Editing a nanobody against a 4-vinyl reductase domain protein

A tryptophan, flanked by arginines and glutamates on neighboring beta strands, marks this site on the 4-vinyl reductase (4VR) domain-containing protein from Actinomycetaceae. The binder is a 114-residue nanobody.

Target sequence: MNDILPFTDTKEKGAADFYFCINATFAHIQRTFAEEGLHRYWEDLGRDWMSPVWMRWREGGLDAVAEYMRRSFEVEPGADVIVERHPESVEVEVRTCPALAHLRASGRAPIETYCHHCYVVMNAAARCAGLAVRLEGGNGSCRQWFGVAAGAADQDLMEIRPCVMEADDAGNL

Starting nanobody: QVQLVESGGGLVQVGGSLRLSCVVSGSVSSILAMGWYRQAPGKRREMVADIYSSGSTSYAGSVKGRFTISRDNAKKTSYLQMNNVKPEDTGVYYCRLLSFQTYWGQGTQVTVSS

Here is the predicted structure of the unmutated complex.
Amino acid sequence: MNDILPFTDTKEKGAADFYFCINATFAHIQRTFAEEGLHRYWEDLGRDWMSPVWMRWREGGLDAVAEYMRRSFEVEPGADVIVERHPESVEVEVRTCPALAHLRASGRAPIETYCHHCYVVMNAAARCAGLAVRLEGGNGSCRQWFGVAAGAADQDLMEIRPCVMEADDAGNL
Amino acid sequence: QVQLVESGGGLVQVGGSLRLSCVVSGSVSSILAMGWYRQAPGKRREMVADIYSSGSTSYAGSVKGRFTISRDNAKKTSYLQMNNVKPEDTGVYYCRLLSFQTYWGQGTQVTVSS
């Protein structure tokens, strides 16, 4: 511990400040522009901000998706995530969500719809590459799939578990 | 059109065993997961077991150690082996197929009697 500073800076926690920041940003947008405005913001992130990413997915298909998801979670020490490439899909099993783990450990309440952003952002990006996303679970653990499903409707967000300060003990997934 | 056909339901004595089957027919481009849900009278439909493309499984706490879900990808079939059944396992059991949308079977009744 560094006694010169009034707090401890530990790199082994990964990107904790990032998750605090985006949760606070979501809460601000939600309060100021309602849930509809927050949803629009997430769609814009996927469509506009992630364009370098989904351009690669458009070129490389599901193999590029799998590589992206593996690399993204490899740099996050708190994540317990398995990425598997299947013939028709990429499956991402999130056993421990690093975002909710950090928020809970710091006493910061996630917004109730926090896990919706994982679907909305990624599905908006995936659609730009001719893919679609499905998400099941939430609130600390989830499972996500990417696949070729141009005709499938967007998922009903009410199927994604609302986020609270404590994860459920069992059967959340 | 996708259709799910459950079989294997019926009457079973407390402590006994029963095996449910669900066959998927029709065109489905991606099978992300197969699962079993149940609904007792007056209660909400609840998850019992899921099996994912990875082969990994998830169970409700009330059935862990007693029920086993499995699948045969070639036959597009999932199975729920129910062992040491209890009265609280009584209900209508629904097969669920998860693709980029969700499909449900018609349900099969399981009744646990003493």

All structures here are computed, and the effect of each edit is inferred from those predictions rather than measured. Numbering runs sequentially along each chain, without an antibody scheme.

That tryptophan is the target's Trp145. At the start, the binder's Leu32 (CDR1), Tyr52 (CDR2), Leu98 and Phe100 (both CDR3) all lie against it. The binder's Arg96 forms a salt bridge with the target's Glu136, and its Thr102 hydrogen-bonds to the target's Arg134. Each step edits the baseline, meaning the best design so far. Edited residues always belong to the binder.

Step 1 assesses Leu32Gly, and the binder is predicted to underperform the baseline by a wide margin. Leucine rests against the target's Arg134 and Trp145, whereas with glycine no reliable pose emerges. Removing the side chain probably takes away needed nonpolar contact and loosens CDR1.

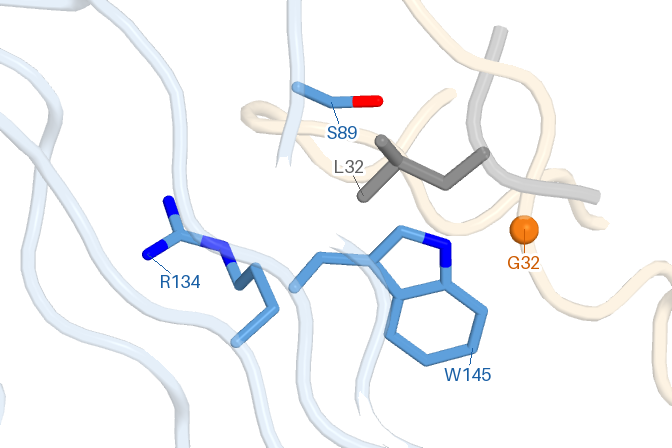
Leu32Gly beside the target's Ser89, Arg134 and Trp145, with the old side chain gray, the new one orange and target residues blue. The close-ups each come from a single predicted structure, whose polar contacts are dashed; the text goes by what most predictions agree on, which may be fewer bonds.

Step 2 combines Tyr52Gln, Ser56Ala and Ser58Thr in CDR2, and frankly the prediction looks like a large setback. Glutamine hydrogen-bonds to the target's Arg143 but lacks tyrosine's contact with Trp145. Ala56 loses serine's faint touch on Arg143, and Thr58 merely grazes the target's Arg161 and Gly171. The pose shifts, and no single edit can be blamed.

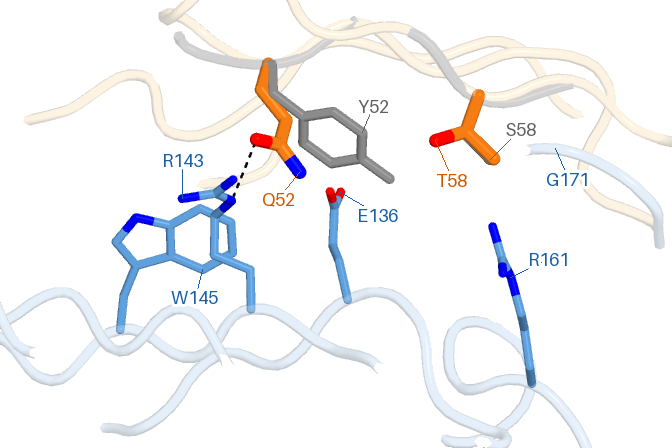
Tyr52Gln and Ser58Thr near the target's Glu136, Arg143, Trp145, Arg161 and Gly171, with the old binder laid onto the new pose.

In step 3, the model estimates that Leu32Val, Tyr52Phe and Ser99Ala together sharply diminish binding. Valine keeps leucine's partners, and Ala99 gains a backbone hydrogen bond to the target's Arg134. However, Phe52 leaves the target's Arg143 and Trp145 for Glu136, and the binder's Arg96 trades Glu136 for Glu159. Even conservative edits can move a binder when made together.

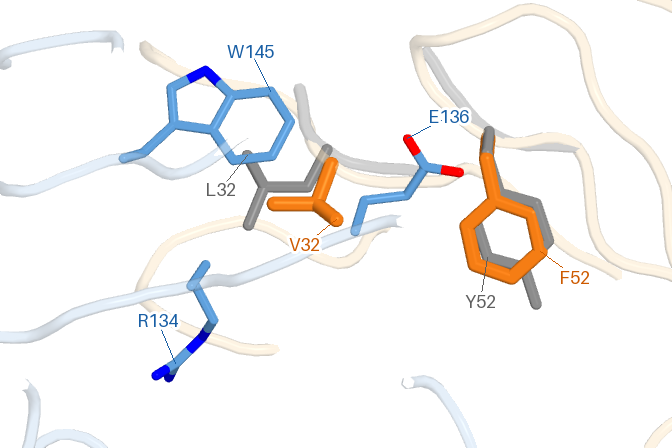
Tyr52Phe and Leu32Val near the target's Arg134, Glu136 and Trp145, with the old binder laid onto the new pose.

Step 4 tests Ser56Tyr, Ser58Tyr and Leu98Val, and the binder is expected to fall far short of the baseline. The serines contribute little contact, but Leu98 sits against the target's Arg134, Glu136 and Trp145. The variant has no trustworthy pose, so either the added bulk in CDR2 or the shorter side chain at 98 could be responsible.

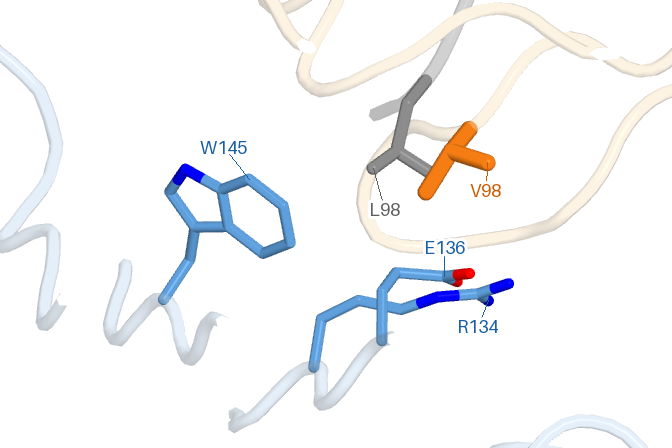
Leu98Val beside the target's Arg134, Glu136 and Trp145.

Step 5 brings Leu32His, Tyr52Glu and Phe100Met, which look much worse in the prediction. Histidine keeps the target's Trp145 but loses Arg134, and methionine covers less of the surface than phenylalanine does. In a shifted pose, Glu52 pairs with the target's Arg161 but also lies near the like-charged Glu136. The binder's Arg96 loses its salt bridge, and new hydrogen bonds elsewhere apparently fail to compensate.

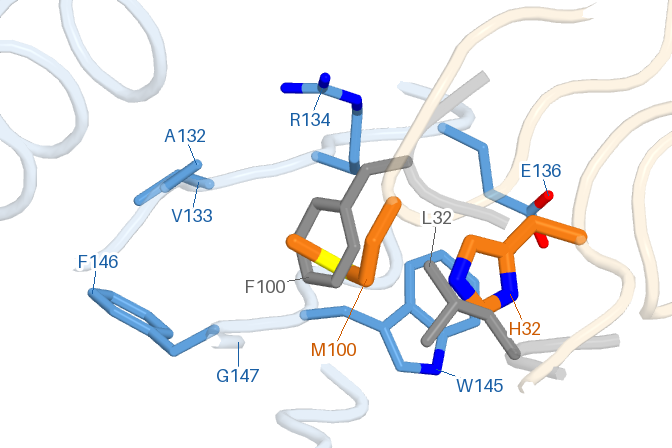
Phe100Met and Leu32His near the target's Ala132, Val133, Arg134, Glu136, Trp145, Phe146 and Gly147.

In step 6, the model estimates that Ser30Ile, Ser56Arg and Ser58Asp boost binding. Where the serines make little or no contact, Ile30 now leans on the target's Glu88, and Arg56 forms salt bridges with Glu84, Glu91 and Glu93. Arginine suits that acidic cluster, although it also approaches the target's positive Arg143, which Asp58 just brushes. The binder's Phe100 moves off Trp145 toward Val148 and Ala152 and gains a backbone hydrogen bond to Arg134. The credit belongs to the set, and all three edits enter the baseline.

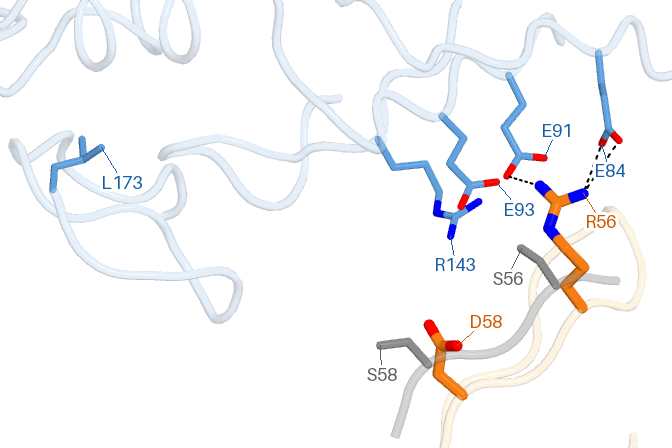
Ser56Arg and Ser58Asp near the target's Glu84, Glu91, Glu93, Arg143 and Leu173.

Step 7 assesses Ser99Pro in CDR3, and the binder is predicted to trail the baseline badly. Serine only skims the target's Arg134, and proline has no steady contact. The damage appears next door, where the binder's Phe100 loses Val148 and its Gln101 loses hydrogen bonds to the backbone of the target's Ala153 and Asp154. Proline's constrained backbone probably reshapes the loop.

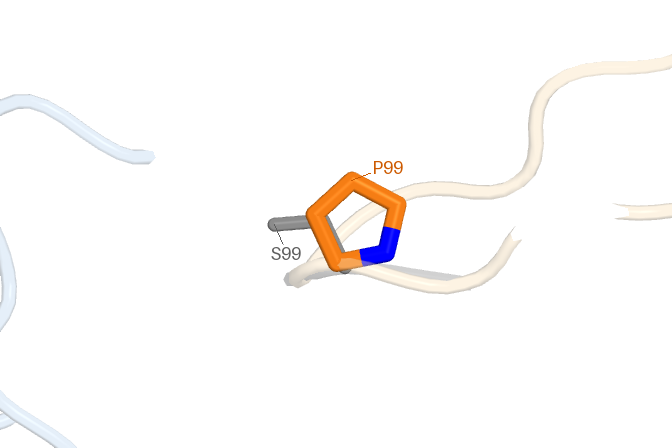
Ser99Pro, with no target residue close enough to be drawn.

Step 8 makes Leu98Phe, and the modelled result looks like a long stride backward. Leucine fits against the target's Arg134, Glu136 and Trp145, but with phenylalanine the complex cannot be placed with confidence. A rigid ring may be too large or the wrong shape for this space.

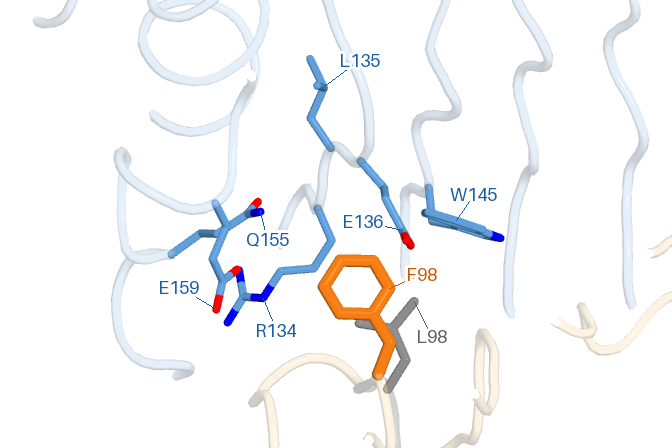
Leu98Phe amid the target's Arg134, Leu135, Glu136, Trp145, Gln155 and Glu159.

In step 9, the model estimates that Leu32Phe strengthens binding. Phenylalanine retains the target's Arg134 and Trp145 and also reaches Ser89, while the binder's Ile30 settles against Gly147. A broad aromatic face suits both tryptophan and the flat end of arginine. Together with the glycine result, this suggests that position 32 rewards nonpolar coverage. Phe32 joins the baseline.

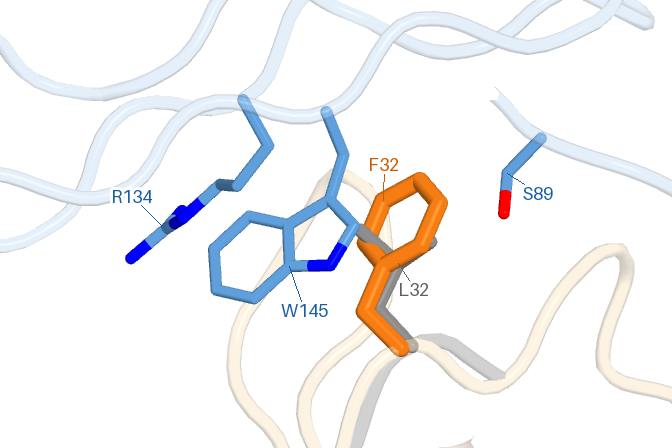
Leu32Phe beside the target's Ser89, Arg134 and Trp145.

Step 10 tests Ile30Trp, Arg56His and Phe100Ser, and the binder is expected to do far worse than the baseline. No dependable pose remains. Tryptophan adds bulk where isoleucine meets the target's Gly147, and histidine is shorter than arginine and mostly uncharged. Serine removes the ring that lies along the target's Ala132, Val133, Gly147, Val148 and Ala152. That loss is a plausible cause, but it is not isolated.

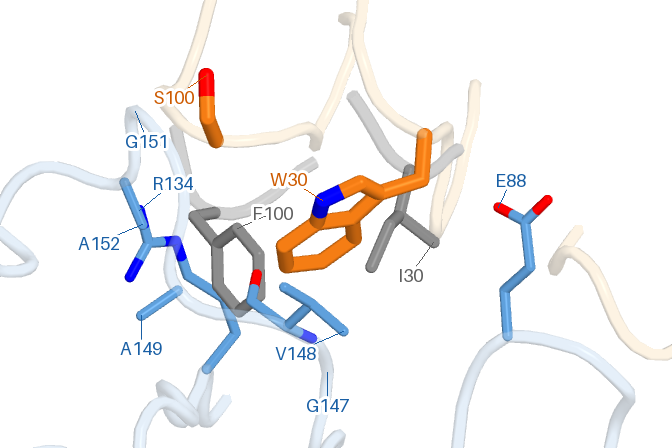
Phe100Ser and Ile30Trp near the target's Glu88, Arg134, Gly147, Val148, Ala149, Gly151 and Ala152.

Step 11 groups Tyr52Glu, Ser53Thr and Arg56Gln, and the computed outcome looks like a heavy loss. Glu52 forms a salt bridge with the target's Arg143, and Gln56 hydrogen-bonds to it. In exchange, position 52 leaves Trp145, position 56 leaves the glutamates, and position 53 loses its light touch on His86 and Glu91. The pose shifts, and a salt bridge that the binder's Asp58 now makes with Arg143 in the baseline disappears.

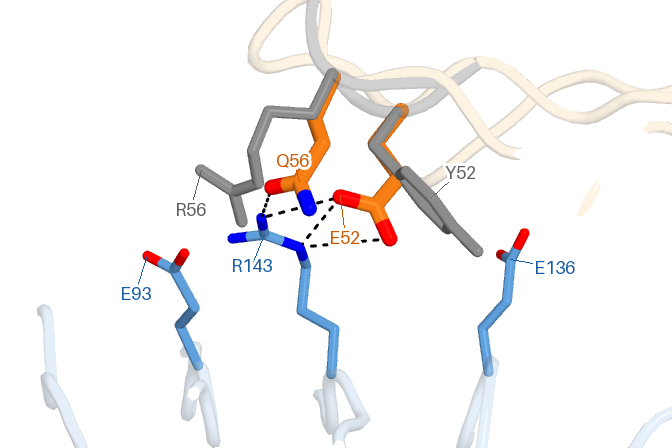
Arg56Gln and Tyr52Glu near the target's Glu93, Glu136 and Arg143, with the old binder laid onto the new pose.

In step 12, the model estimates that Tyr52Leu leaves binding about the same. Leucine stays against the target's Arg143 but loses Trp145, and the salt bridge from the binder's Asp58 goes too. An aromatic ring therefore seems dispensable here, which cautions against blaming the earlier combined losses on position 52 alone. The baseline keeps tyrosine.

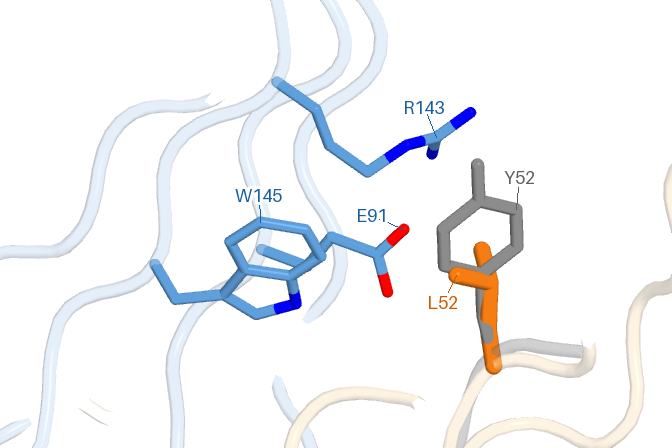
Tyr52Leu beside the target's Glu91, Arg143 and Trp145.

Step 13 assesses Arg56Ser, and the binder is predicted to perform much like the baseline. The salt bridges to the target's Glu84, Glu91 and Glu93 vanish, as does the one from the binder's Asp58, while serine hydrogen-bonds to Arg143. Relief from repulsion by Arg143 may offset the loss, and exposed salt bridges often yield little because they compete with water. Arg56 stays, but this result weakens the case that it drove the gain in step 6.

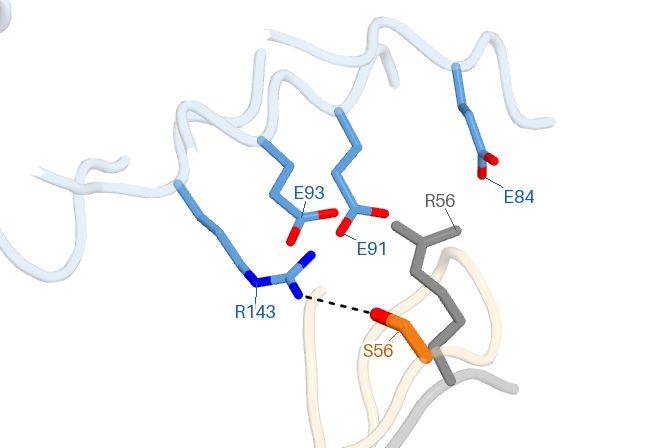
Arg56Ser beside the target's Glu84, Glu91, Glu93 and Arg143.

Step 14 makes Ile31Ser in CDR1, which looks like a step backward in the prediction. Neither residue touches the target steadily, so the contacts do not explain the result. Isoleucine may help shape the loop that carries Ile30 and Phe32.

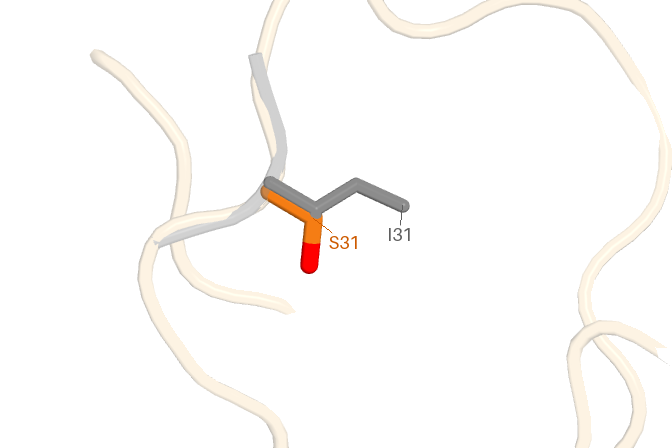
Ile31Ser, with no target residue near enough to be drawn.

In step 15, the model estimates that Gln101Tyr greatly weakens binding. Glutamine hydrogen-bonds to the backbone of the target's Ala153 and Asp154, whereas tyrosine only grazes Arg134. The binder's Ser99 gains a backbone hydrogen bond to Arg134, apparently too little to compensate. A slender, flexible amide seems better suited to this target loop than a bulky ring.

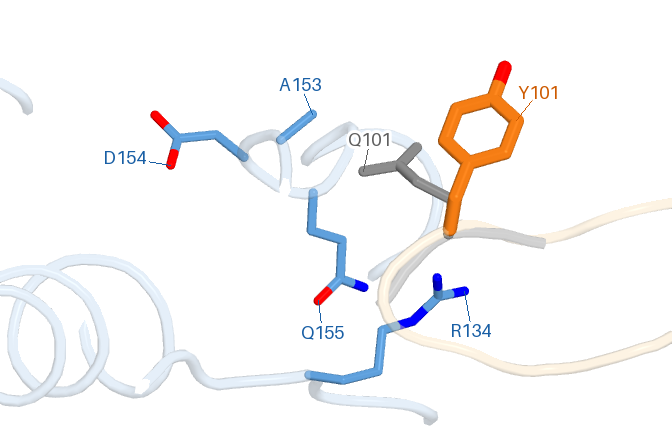
Gln101Tyr near the target's Arg134, Ala153, Asp154 and Gln155.

Step 16 tests Arg96Ser, Leu98Val and Thr102Ile in CDR3, and the binder is expected to rank far below the baseline. Ser96 gives up the salt bridge to the target's Glu136, and Val98 loses leucine's packing, only brushing Arg134 and Ala152. Ile102 meets Ala152 but has no hydroxyl to bond with Arg134. The binder adopts a different pose, and the edits' separate effects are unknown.

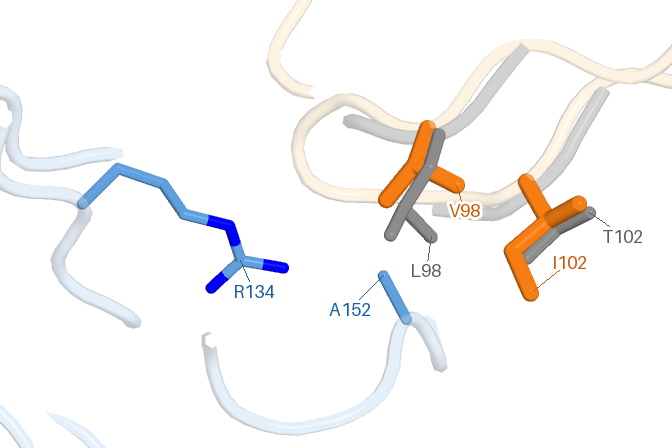
Leu98Val and Thr102Ile near the target's Arg134 and Ala152, with the old binder laid onto the new pose.

Step 17 combines Ser54Tyr, Asp58Ser and Phe100Ile, and the prediction looks markedly worse, with no credible pose. Tyrosine adds bulk where serine skims the target's Glu84, His86 and Glu91, and Ser58 has no charge to pair with Arg143. Branched isoleucine may fit poorly where Phe100's flat ring lies. Since the Asp58 bridge is lost with little effect in steps 12 and 13, the other edits are likelier causes.

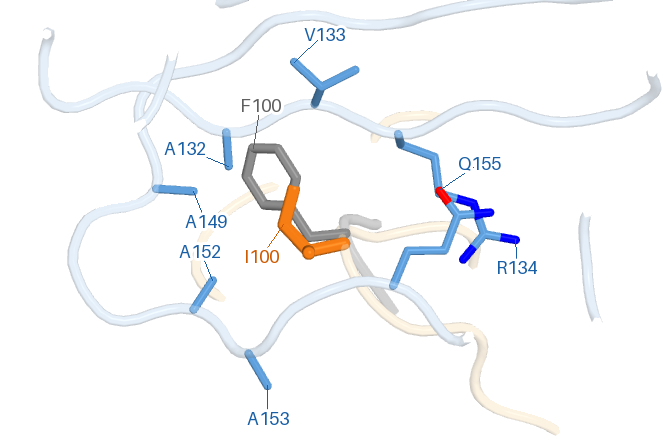
Phe100Ile near the target's Ala132, Val133, Arg134, Ala149, Ala152, Ala153 and Gln155.

The best design overall is the baseline from step 9, carrying Ser30Ile, Leu32Phe, Ser56Arg and Ser58Asp. It is predicted to bind better than the start, with a confidently modelled interface.

Final nanobody: QVQLVESGGGLVQVGGSLRLSCVVSGSVSIIFAMGWYRQAPGKRREMVADIYSSGRTDYAGSVKGRFTISRDNAKKTSYLQMNNVKPEDTGVYYCRLLSFQTYWGQGTQVTVSS

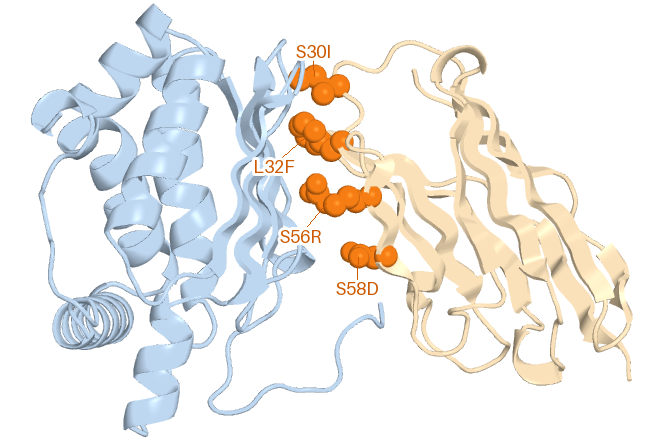
The whole final complex, with the target pale blue, the binder pale orange and side chains that differ from the start as orange spheres.

For this target, the predictions favor close nonpolar coverage of its Arg134 and Trp145, with an aromatic ring at binder position 32 and leucine at 98. They also favor Gln101, whose amide reaches the backbone of the target's Ala153 and Asp154. Phe100 against the target's small nonpolar residues, Arg96 paired with Glu136 and Thr102 bonded to Arg134 look worth keeping, though each was changed only alongside other edits.

CDR2 appears more forgiving: position 52 accepts tyrosine or leucine, and position 56 arginine or serine. Ile30 and Asp58 belong to a favorable set without being individually established. The predictions argue against glycine at 32, extra ring bulk at 98 or 101, and proline at 99 or serine at 31, where residues with little target contact probably hold the binding loops in shape.